Binder variants against a thioesterase domain-containing protein

The target was a thioesterase domain-containing protein from Alphaproteobacteria.

Target sequence, possibly a single domain: MTDQLAGRLTEFGHRLDVRVYFEDTDFSGVVYHARYLHFLERGRTDYLRLHGIGHRELMDGAFGEPMAFAVRRMEIEFLAPARIDDVLTVETRTALLGGARVVLDQRILKGSKVLIEAKVKVAVISPEGKPRRMPPAVAERLQPAGAADAP

Starting sequence of the 66-residue minibinder: GKRITIRVADSSISMSFFEAALEAYRQARGPGRFRVPVNRDRTADVEVYDDHLVMRLGDNVARIDY

Predicted structure:
């Protein structure tokens, strides 16, 4: 079932639009830095969902043993602020896919202006937190869009 | 702009750890040391320098360059 908040796949990879609400901002209308982390996570979750990879299904063992994605490293550059009532675009794409890890490139834009750039390394883990290999079915779904362009 | 780098050994606290690092940045009043809560049971150690800070909780590390 698709809700009205679902993003869409694009040539970049994926986009999800979010609106800044009063709760996201300080009294002056500037978005709290921590809210960007939440916007980025929504983008990642929606990206996975559109590729048929739901967090619940992963934990329930739909791809084998129960597993989850866990962020292991995040690098975020805060370039410019967003304000109340802004509509932001969260973009996500697979930058690198390995046996047990994936690196995602993300950015947050207002129109054509990049406000946030991020690189997120995500690992597959067991419910106990131990590393796991990415299932082939998951890896196939997360292949970078430019696979045909690879050297 | 400011740059935040986080390495997380315990995925269950990754977002809370990020939020705590940003709070440490907001609280910093110049070079020195202090602690910030990460969740109800855990606190992280913060060390502030002139142009960056580092926050640690076990093997979890955050660095903010400003």
């Amino acid at each position: 079932m698709t809700d009205q908040l679902a993003g869409r796949l694009t040539e970049f990879g994926h986009r999800l639009d979010v609106r800044v609400y009063f709760e996201d901002t300080d009294f002056s209308g500037v978005v709290y830095h921590a809210r960007y982390l939440h916007f980025l996570e929504r983008g990642r979750t929606d990206y996975l969902r559109l590729h048929g990879i739901g967090h619940r299904e992963l934990m329930d063992g739909a791809f084998g043993e129960p597993m989850a994605f866990a962020v292991r490293r995040m690098e975020i550059e805060f370039l410019a602020p967003a304000r109340i009532d802004d509509v932001l675009t969260v973009e996500t794409r697979t930058a690198l896919l390995g046996g047990a890890r994936v690196v995602l490139d993300q950015r947050i834009l207002k129109g054509s202006k990049v406000l946030i750039e991020a690189k997120v390394k995500v690992a597959v883990i067991s419910p106990e937190g131990k590393p796991r290999r990415m299932p082939p079915a998951v890896a196939e779904r997360l292949q970078p869009a430019g696979a045909a362009d690879a050297p | 702009g400011k740059r935040i780098t986080i390495r997380v050994a315990d995925s269950s606290i990754s977002m809370s750890f990020f939020e705590a690092a940003l709070e440490a940045y907001r609280q910093a009043r110049g070079p020195g040391r202090f602690r910030v809560p990460v969740n109800r049971d855990r606190t992280a150690d913060v060390e502030v320098y002139d142009d960056h800070l580092v926050m640690r909780l076990g093997d979890n590390v955050a660095r903010i360059d400003y």

All structures and binding effects described here were computed predictions, not laboratory measurements.

1. The first candidate had phenylalanine in place of Lys2, a residue in the binder's first strand that hydrogen-bonded to target His33 and lay against it and Phe78. The variant showed better predicted binding and became the current lead. Phe2 kept both packing contacts and the backbone pairing with target Phe78 but gave up the bond to His33. A nonpolar ring probably suited these aromatic neighbours better than a flexible, charged chain.

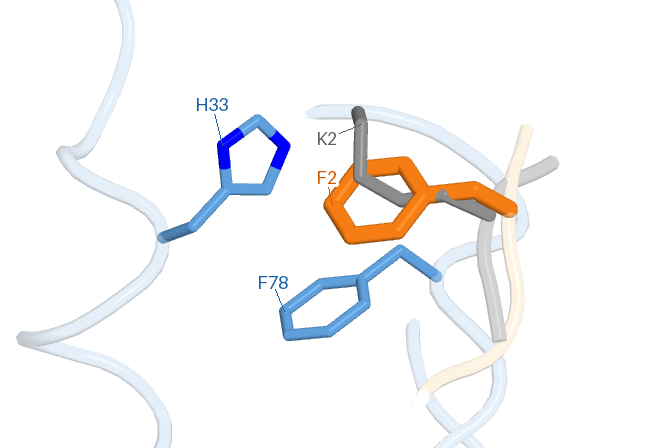
Phenylalanine in place of Lys2 beside target His33 and Phe78, with the old side chain gray, the new one orange and target residues blue. These views use one predicted model apiece and draw its polar contacts as dashes; the text goes by what most predictions agree on, which may be fewer bonds.

2. Next came histidine in place of Ile4, which paired with the backbone of target Ile76 and rested against Ile76 and Phe78. In the model, this looked like a worse binder than the current lead. His4 kept only the backbone bond, and binder Ser11 came away from target Ala70. The polar ring was probably a poor match for this hydrophobic patch.

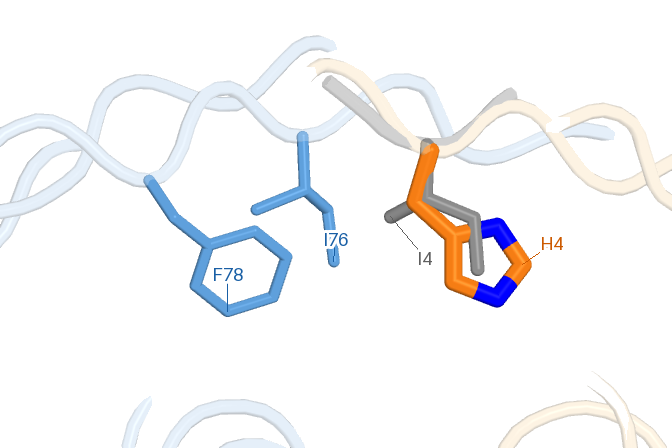
Histidine in place of Ile4, with target Ile76 and Phe78.

3. This candidate carried lysine in place of Arg7, a strand residue that only grazed target Arg72 and Arg73. The edit was predicted to leave binding essentially intact, and the lead stayed as it was. Lys7 brushed Arg72 alone, and binder Ser11 lost contact with target Ala70. Exchanging one positive charge for another presumably changed little beside these arginines.

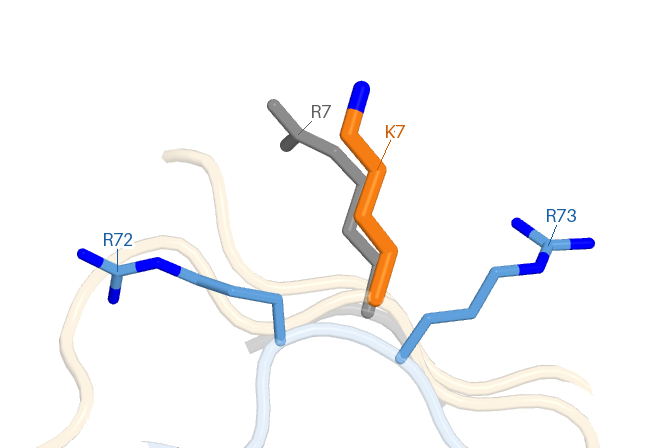
Lysine in place of Arg7, with target Arg72 and Arg73.

4. In the binder's first helix, leucine went in place of Met15, which leaned on target Leu37 and His38. The variant showed roughly unchanged predicted binding and was not kept. Leu15 reached only His38, suggesting that another hydrophobic residue could serve here without the Leu37 contact.

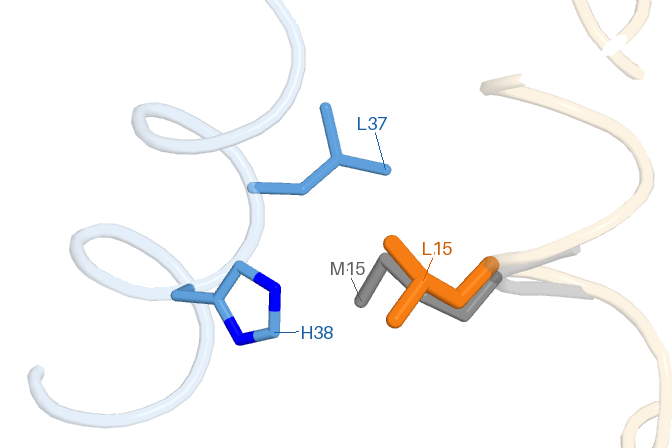
Leucine in place of Met15, with target Leu37 and His38.

5. At the binder's N-terminus, tyrosine stood in place of Gly1, which had scarcely reached target Phe78. As modelled, it looked like a worse binder than the current lead. Tyr1 settled against target Glu77 and Leu79, so the contacts, which had grown, did not explain the result.

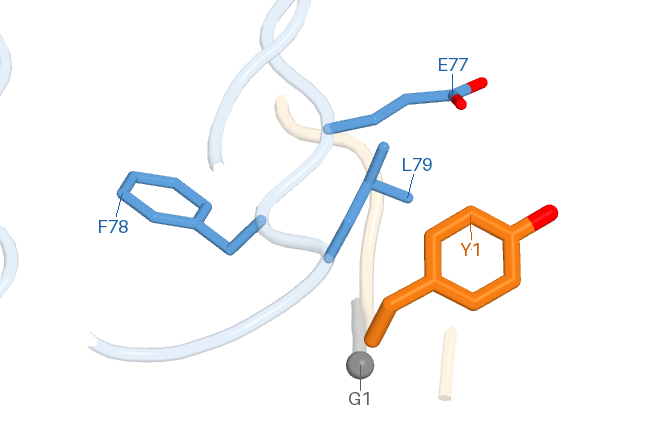
Tyrosine in place of Gly1, with target Glu77, Phe78 and Leu79.

6. Aspartate went in place of Glu19, a helix residue that touched target Ala34 in the current lead and had hydrogen-bonded to target His38 in the starting design. Introducing it was predicted to lower binding. Asp19 hardly reached Ala34, and binder Ser11 parted from target Ala70. With the charge conserved, shorter reach was the likely cause.

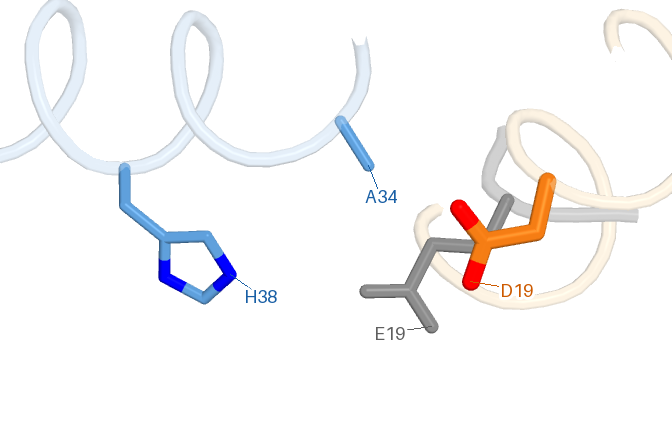
Aspartate in place of Glu19, with target Ala34 and His38.

7. This candidate had aspartate in place of Arg7, the residue skimming target Arg72 and Arg73. It showed better computed binding and became the current lead. Asp7 lay against Arg73 and formed a salt bridge with it. Charge complementarity was the likely reason, consistent with lysine having made no real difference here.

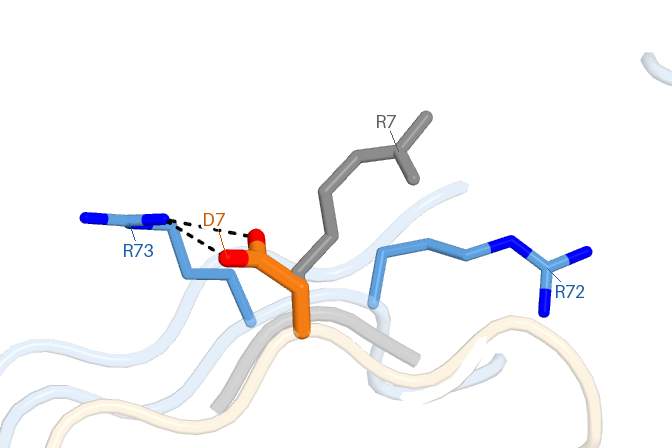
Aspartate in place of Arg7, with target Arg72 and Arg73.

8. Two edits came together: leucine in place of Ile4, which contacted target Ile76 and Phe78, and proline in place of Ser11, a loop residue then just brushing target Val71. The variant looked like a better binder than the current lead in the prediction, and both edits were carried forward. Leu4 preserved the isoleucine's contacts, while Pro11 nestled against target Ala70 and Ile125. Binder Val8 and Leu22 gained contacts with target Arg72 and Leu37 respectively, binder Glu19 hydrogen-bonded to target His38, and binder Phe18 left target Ile76. A stiffer loop may have reseated the helix, but neither edit could be credited alone.

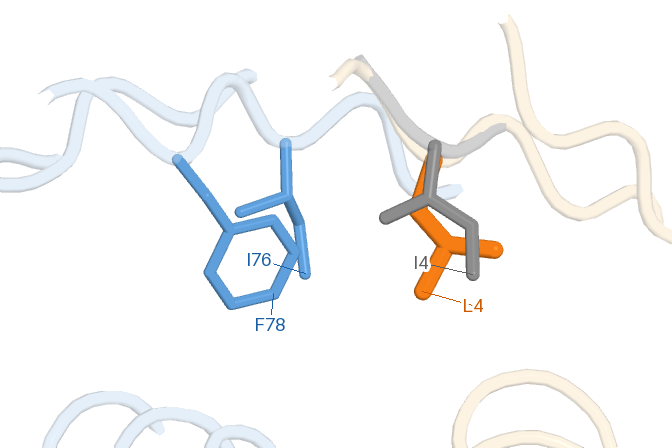
Leucine in place of Ile4, with target Ile76 and Phe78.

9. Proline was then tried in place of Asp7, the salt-bridge partner of target Arg73. The edit was predicted to lower binding sharply. Pro7 only grazed target Arg72 and Arg73, and binder Leu4 lost its packing against target Ile76 and Phe78, although binder Thr5 met target Glu75. Besides removing the charge pair, proline probably distorted the strand, since its ring restricts the backbone and leaves no amide hydrogen.

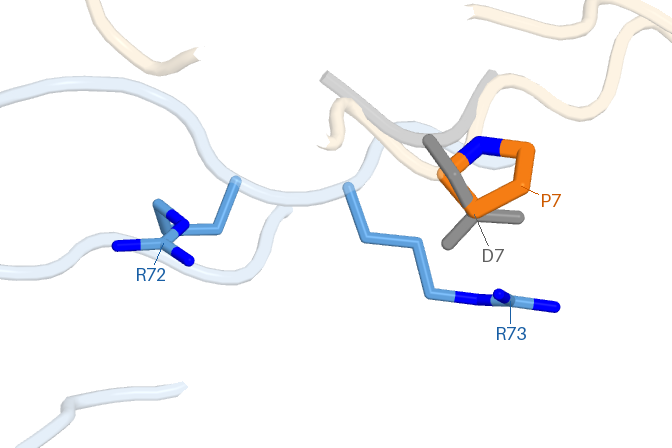
Proline in place of Asp7, with target Arg72 and Arg73.

10. This candidate combined lysine in place of Arg3, which formed salt bridges with target Glu75 and Glu77, and glutamate in place of Leu4, which sat against target Ile76 and Phe78. It showed far poorer predicted binding. Lys3 still touched Glu77 but made neither bridge, and Glu4 retained only the backbone bond to Ile76. The lost bridges and a charge beside hydrophobic residues could each have contributed.

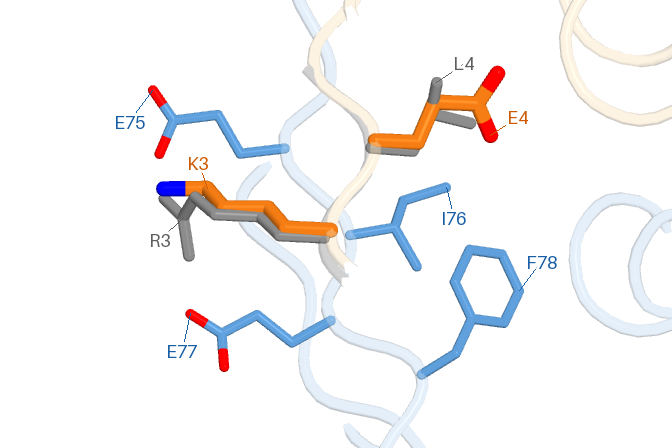
Lysine in place of Arg3 and glutamate in place of Leu4, with target Glu75, Ile76, Glu77 and Phe78.

11. Alanine went in place of Ile6, whose contact was a backbone hydrogen bond with target Met74. The modelled variant looked like a better binder than the current lead and replaced it. Ala6 kept that bond, and binder Ser14 gained one to the backbone of target Val71. Some packing was lost, between binder Leu4 and target Ile76 and Phe78 and between binder Val8 and target Arg72. The smaller side chain may have let the binder's helix settle closer.

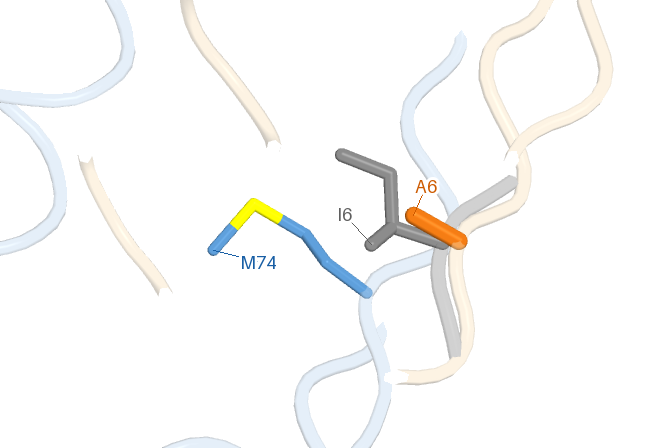
Alanine in place of Ile6, with target Met74.

12. Next was asparagine in place of Pro11, which by then rested on target Arg72 and Ile125. The edit was expected to leave binding about the same, and proline stayed. Asn11 touched only Ile125, and the bond from binder Ser14 to target Val71 disappeared. Apparently neither that bond nor the proline ring was essential.

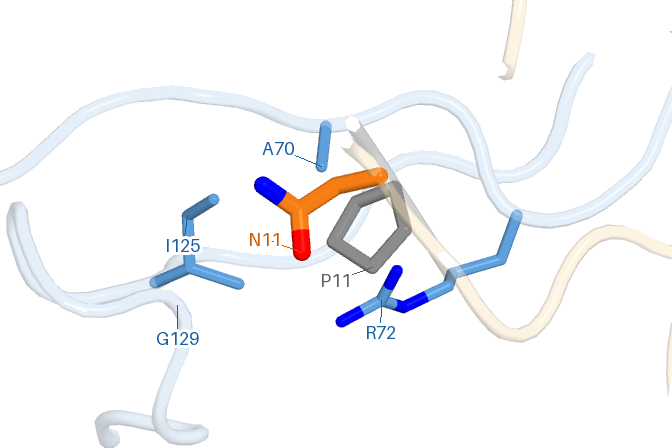
Asparagine in place of Pro11, with target Ala70, Arg72, Ile125 and Gly129.

13. This candidate had leucine in place of Ala6, the backbone partner of target Met74. It showed much poorer computed binding. Leu6 kept the pairing and pressed against Met74, and binder Leu4 and Val8 regained some packing. In the helix, binder Ser14 and Phe18 lost target Val71, Phe18 met target Leu37, and binder Met15 lost target Glu41. Bulk here probably displaced the helix, which would also fit alanine outranking isoleucine.

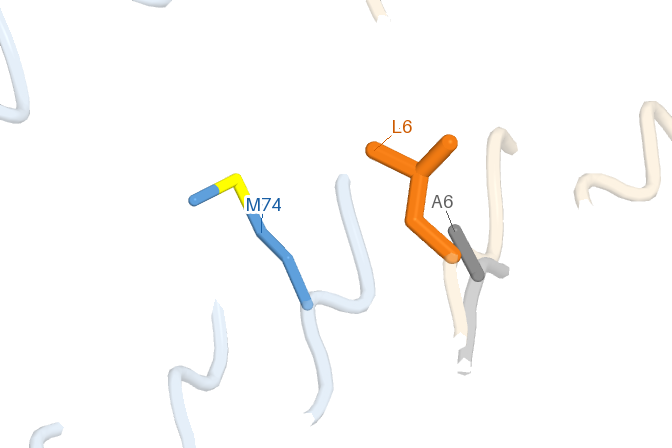
Leucine in place of Ala6, with target Met74.

14. Serine went in place of Leu22, a helix residue lodged among target His33, Ala34, Leu37 and Phe78. In the prediction, it looked like a far worse binder than the current lead. Ser22 scarcely reached His33 and Ala34, and binder Ser14 lost its bond to target Val71. New packing by binder Leu4 and Glu19 apparently could not make up for vacating this largely hydrophobic site.

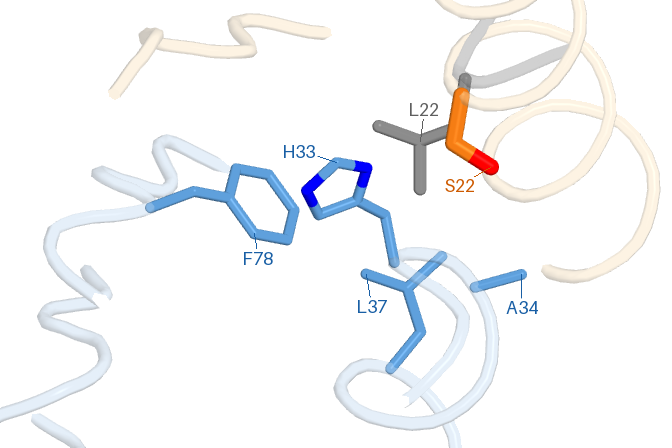
Serine in place of Leu22, with target His33, Ala34, Leu37 and Phe78.

15. Lysine was tried in place of Leu4, which in the current lead held target Ile76 through the backbone alone. Introducing it was predicted to lower binding greatly. The backbone bond survived, binder Thr5 met target Glu75, and binder Ser14 let go of target Val71. These modest shifts hardly explained so large a drop; the likelier cost was stripping water from a charge in hydrophobic surroundings.

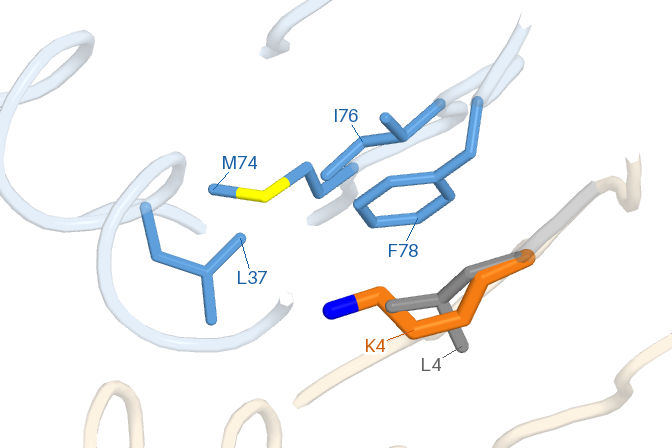
Lysine in place of Leu4, with target Leu37, Met74, Ile76 and Phe78.

16. This candidate carried lysine in place of both Arg3, which bridged to target Glu75 and Glu77, and Leu4, which paired with target Ile76. It showed far poorer predicted binding than the current lead. Lys3 touched Glu77 without either salt bridge, Lys4 kept its pairing and lay along Ile76, and binder Thr5 and Ser14 changed as in the previous candidate. Lys4 alone had sufficed for a large drop, so the cost of losing Arg3 remained unresolved.

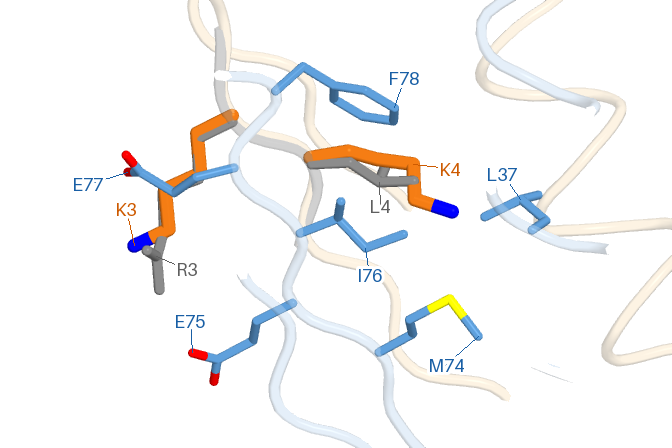
Lysine in place of both Arg3 and Leu4, with target Leu37 and Met74 through Phe78.

17. Threonine went in place of Phe2, which lay against target His33 and Phe78 and paired with the latter's backbone. As modelled, it looked like neither a better nor a worse binder than the current lead, and it was not kept. Thr2 held both Phe78 contacts but lost His33, and binder Met15 lost target Glu41. New packing, of binder Leu4 with target Ile76 and of binder Phe18 and Glu19 with target Leu37, may have compensated, along with threonine's preference for strands.

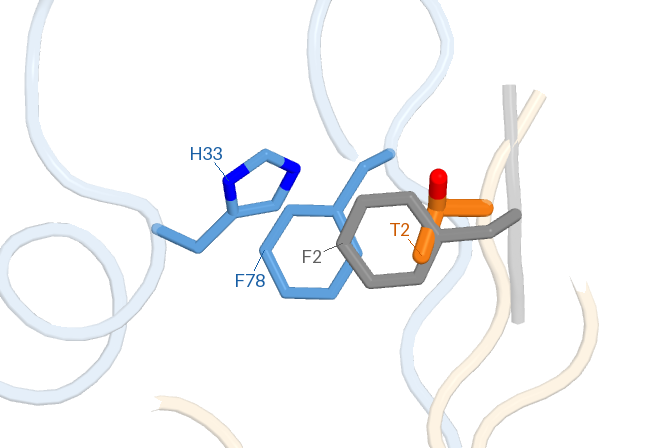
Threonine in place of Phe2, with target His33 and Phe78.

18. This candidate had tyrosine in place of Phe2, adding a hydroxyl to the ring that touched target His33 and Phe78. The edit was predicted to lower binding. Tyr2 kept those contacts and added a hydrogen bond to His33, so the contacts alone gave no explanation. Lys2 had made such a bond too and also ranked below phenylalanine, hinting that a long side chain's polar tip cost more to desolvate here than the bond repaid.

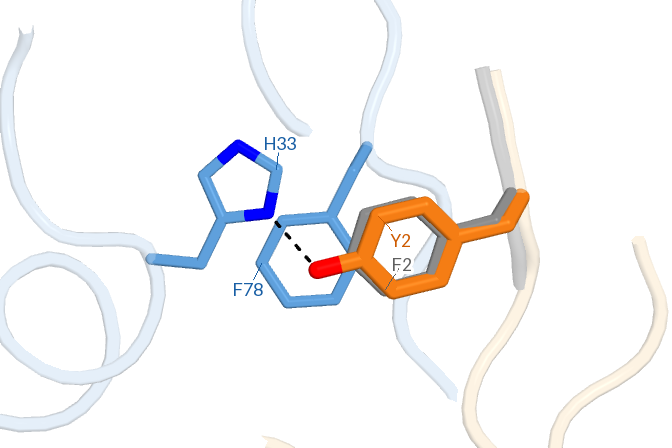
Tyrosine in place of Phe2, with target His33 and Phe78.

The best design overall was candidate 11, which differed from the start by Phe2, Leu4, Ala6, Asp7 and Pro11. It was predicted to bind far better than the starting design, and its interface was modelled with confidence.

Final sequence: GFRLTADVADPSISMSFFEAALEAYRQARGPGRFRVPVNRDRTADVEVYDDHLVMRLGDNVARIDY

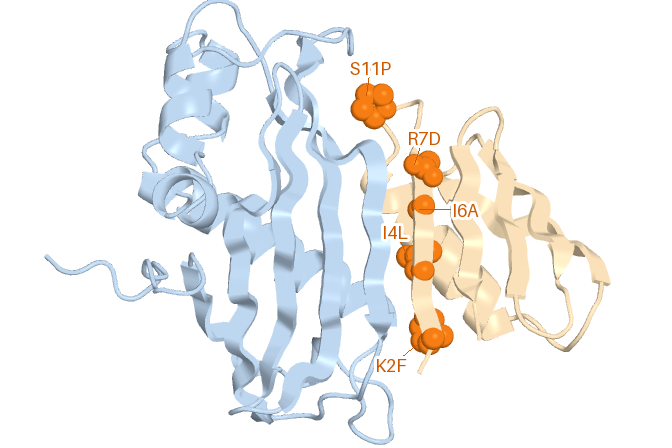
The whole final complex, with the target pale blue, the binder pale orange and the side chains that differ from the start as orange spheres.

The predictions favored a binder strand whose positions 2, 4, 6 and 8 paired with the backbone of target Phe78, Ile76, Met74 and Arg72. Along that strand they preferred phenylalanine or threonine at 2, leucine or isoleucine at 4, a small alanine at 6, and aspartate at 7 opposite target Arg73. Binder Arg3 bridged to target Glu75 and Glu77, though it was never edited alone. On the binder's helix they favored the hydrophobic bulk of Leu22 and the reach of Glu19, while accepting methionine or leucine at 15, and the preceding loop took proline or asparagine at 11.

The predictions weighed most heavily against a charge at binder position 4, leucine at 6, proline at 7 and small, polar serine at 22. They also disfavored tyrosine at 1, lysine or tyrosine at 2, histidine at 4 and aspartate at 19. Extra contacts were no guarantee of a gain, and the predictions generally favored side chains whose size and polarity matched their part of the target.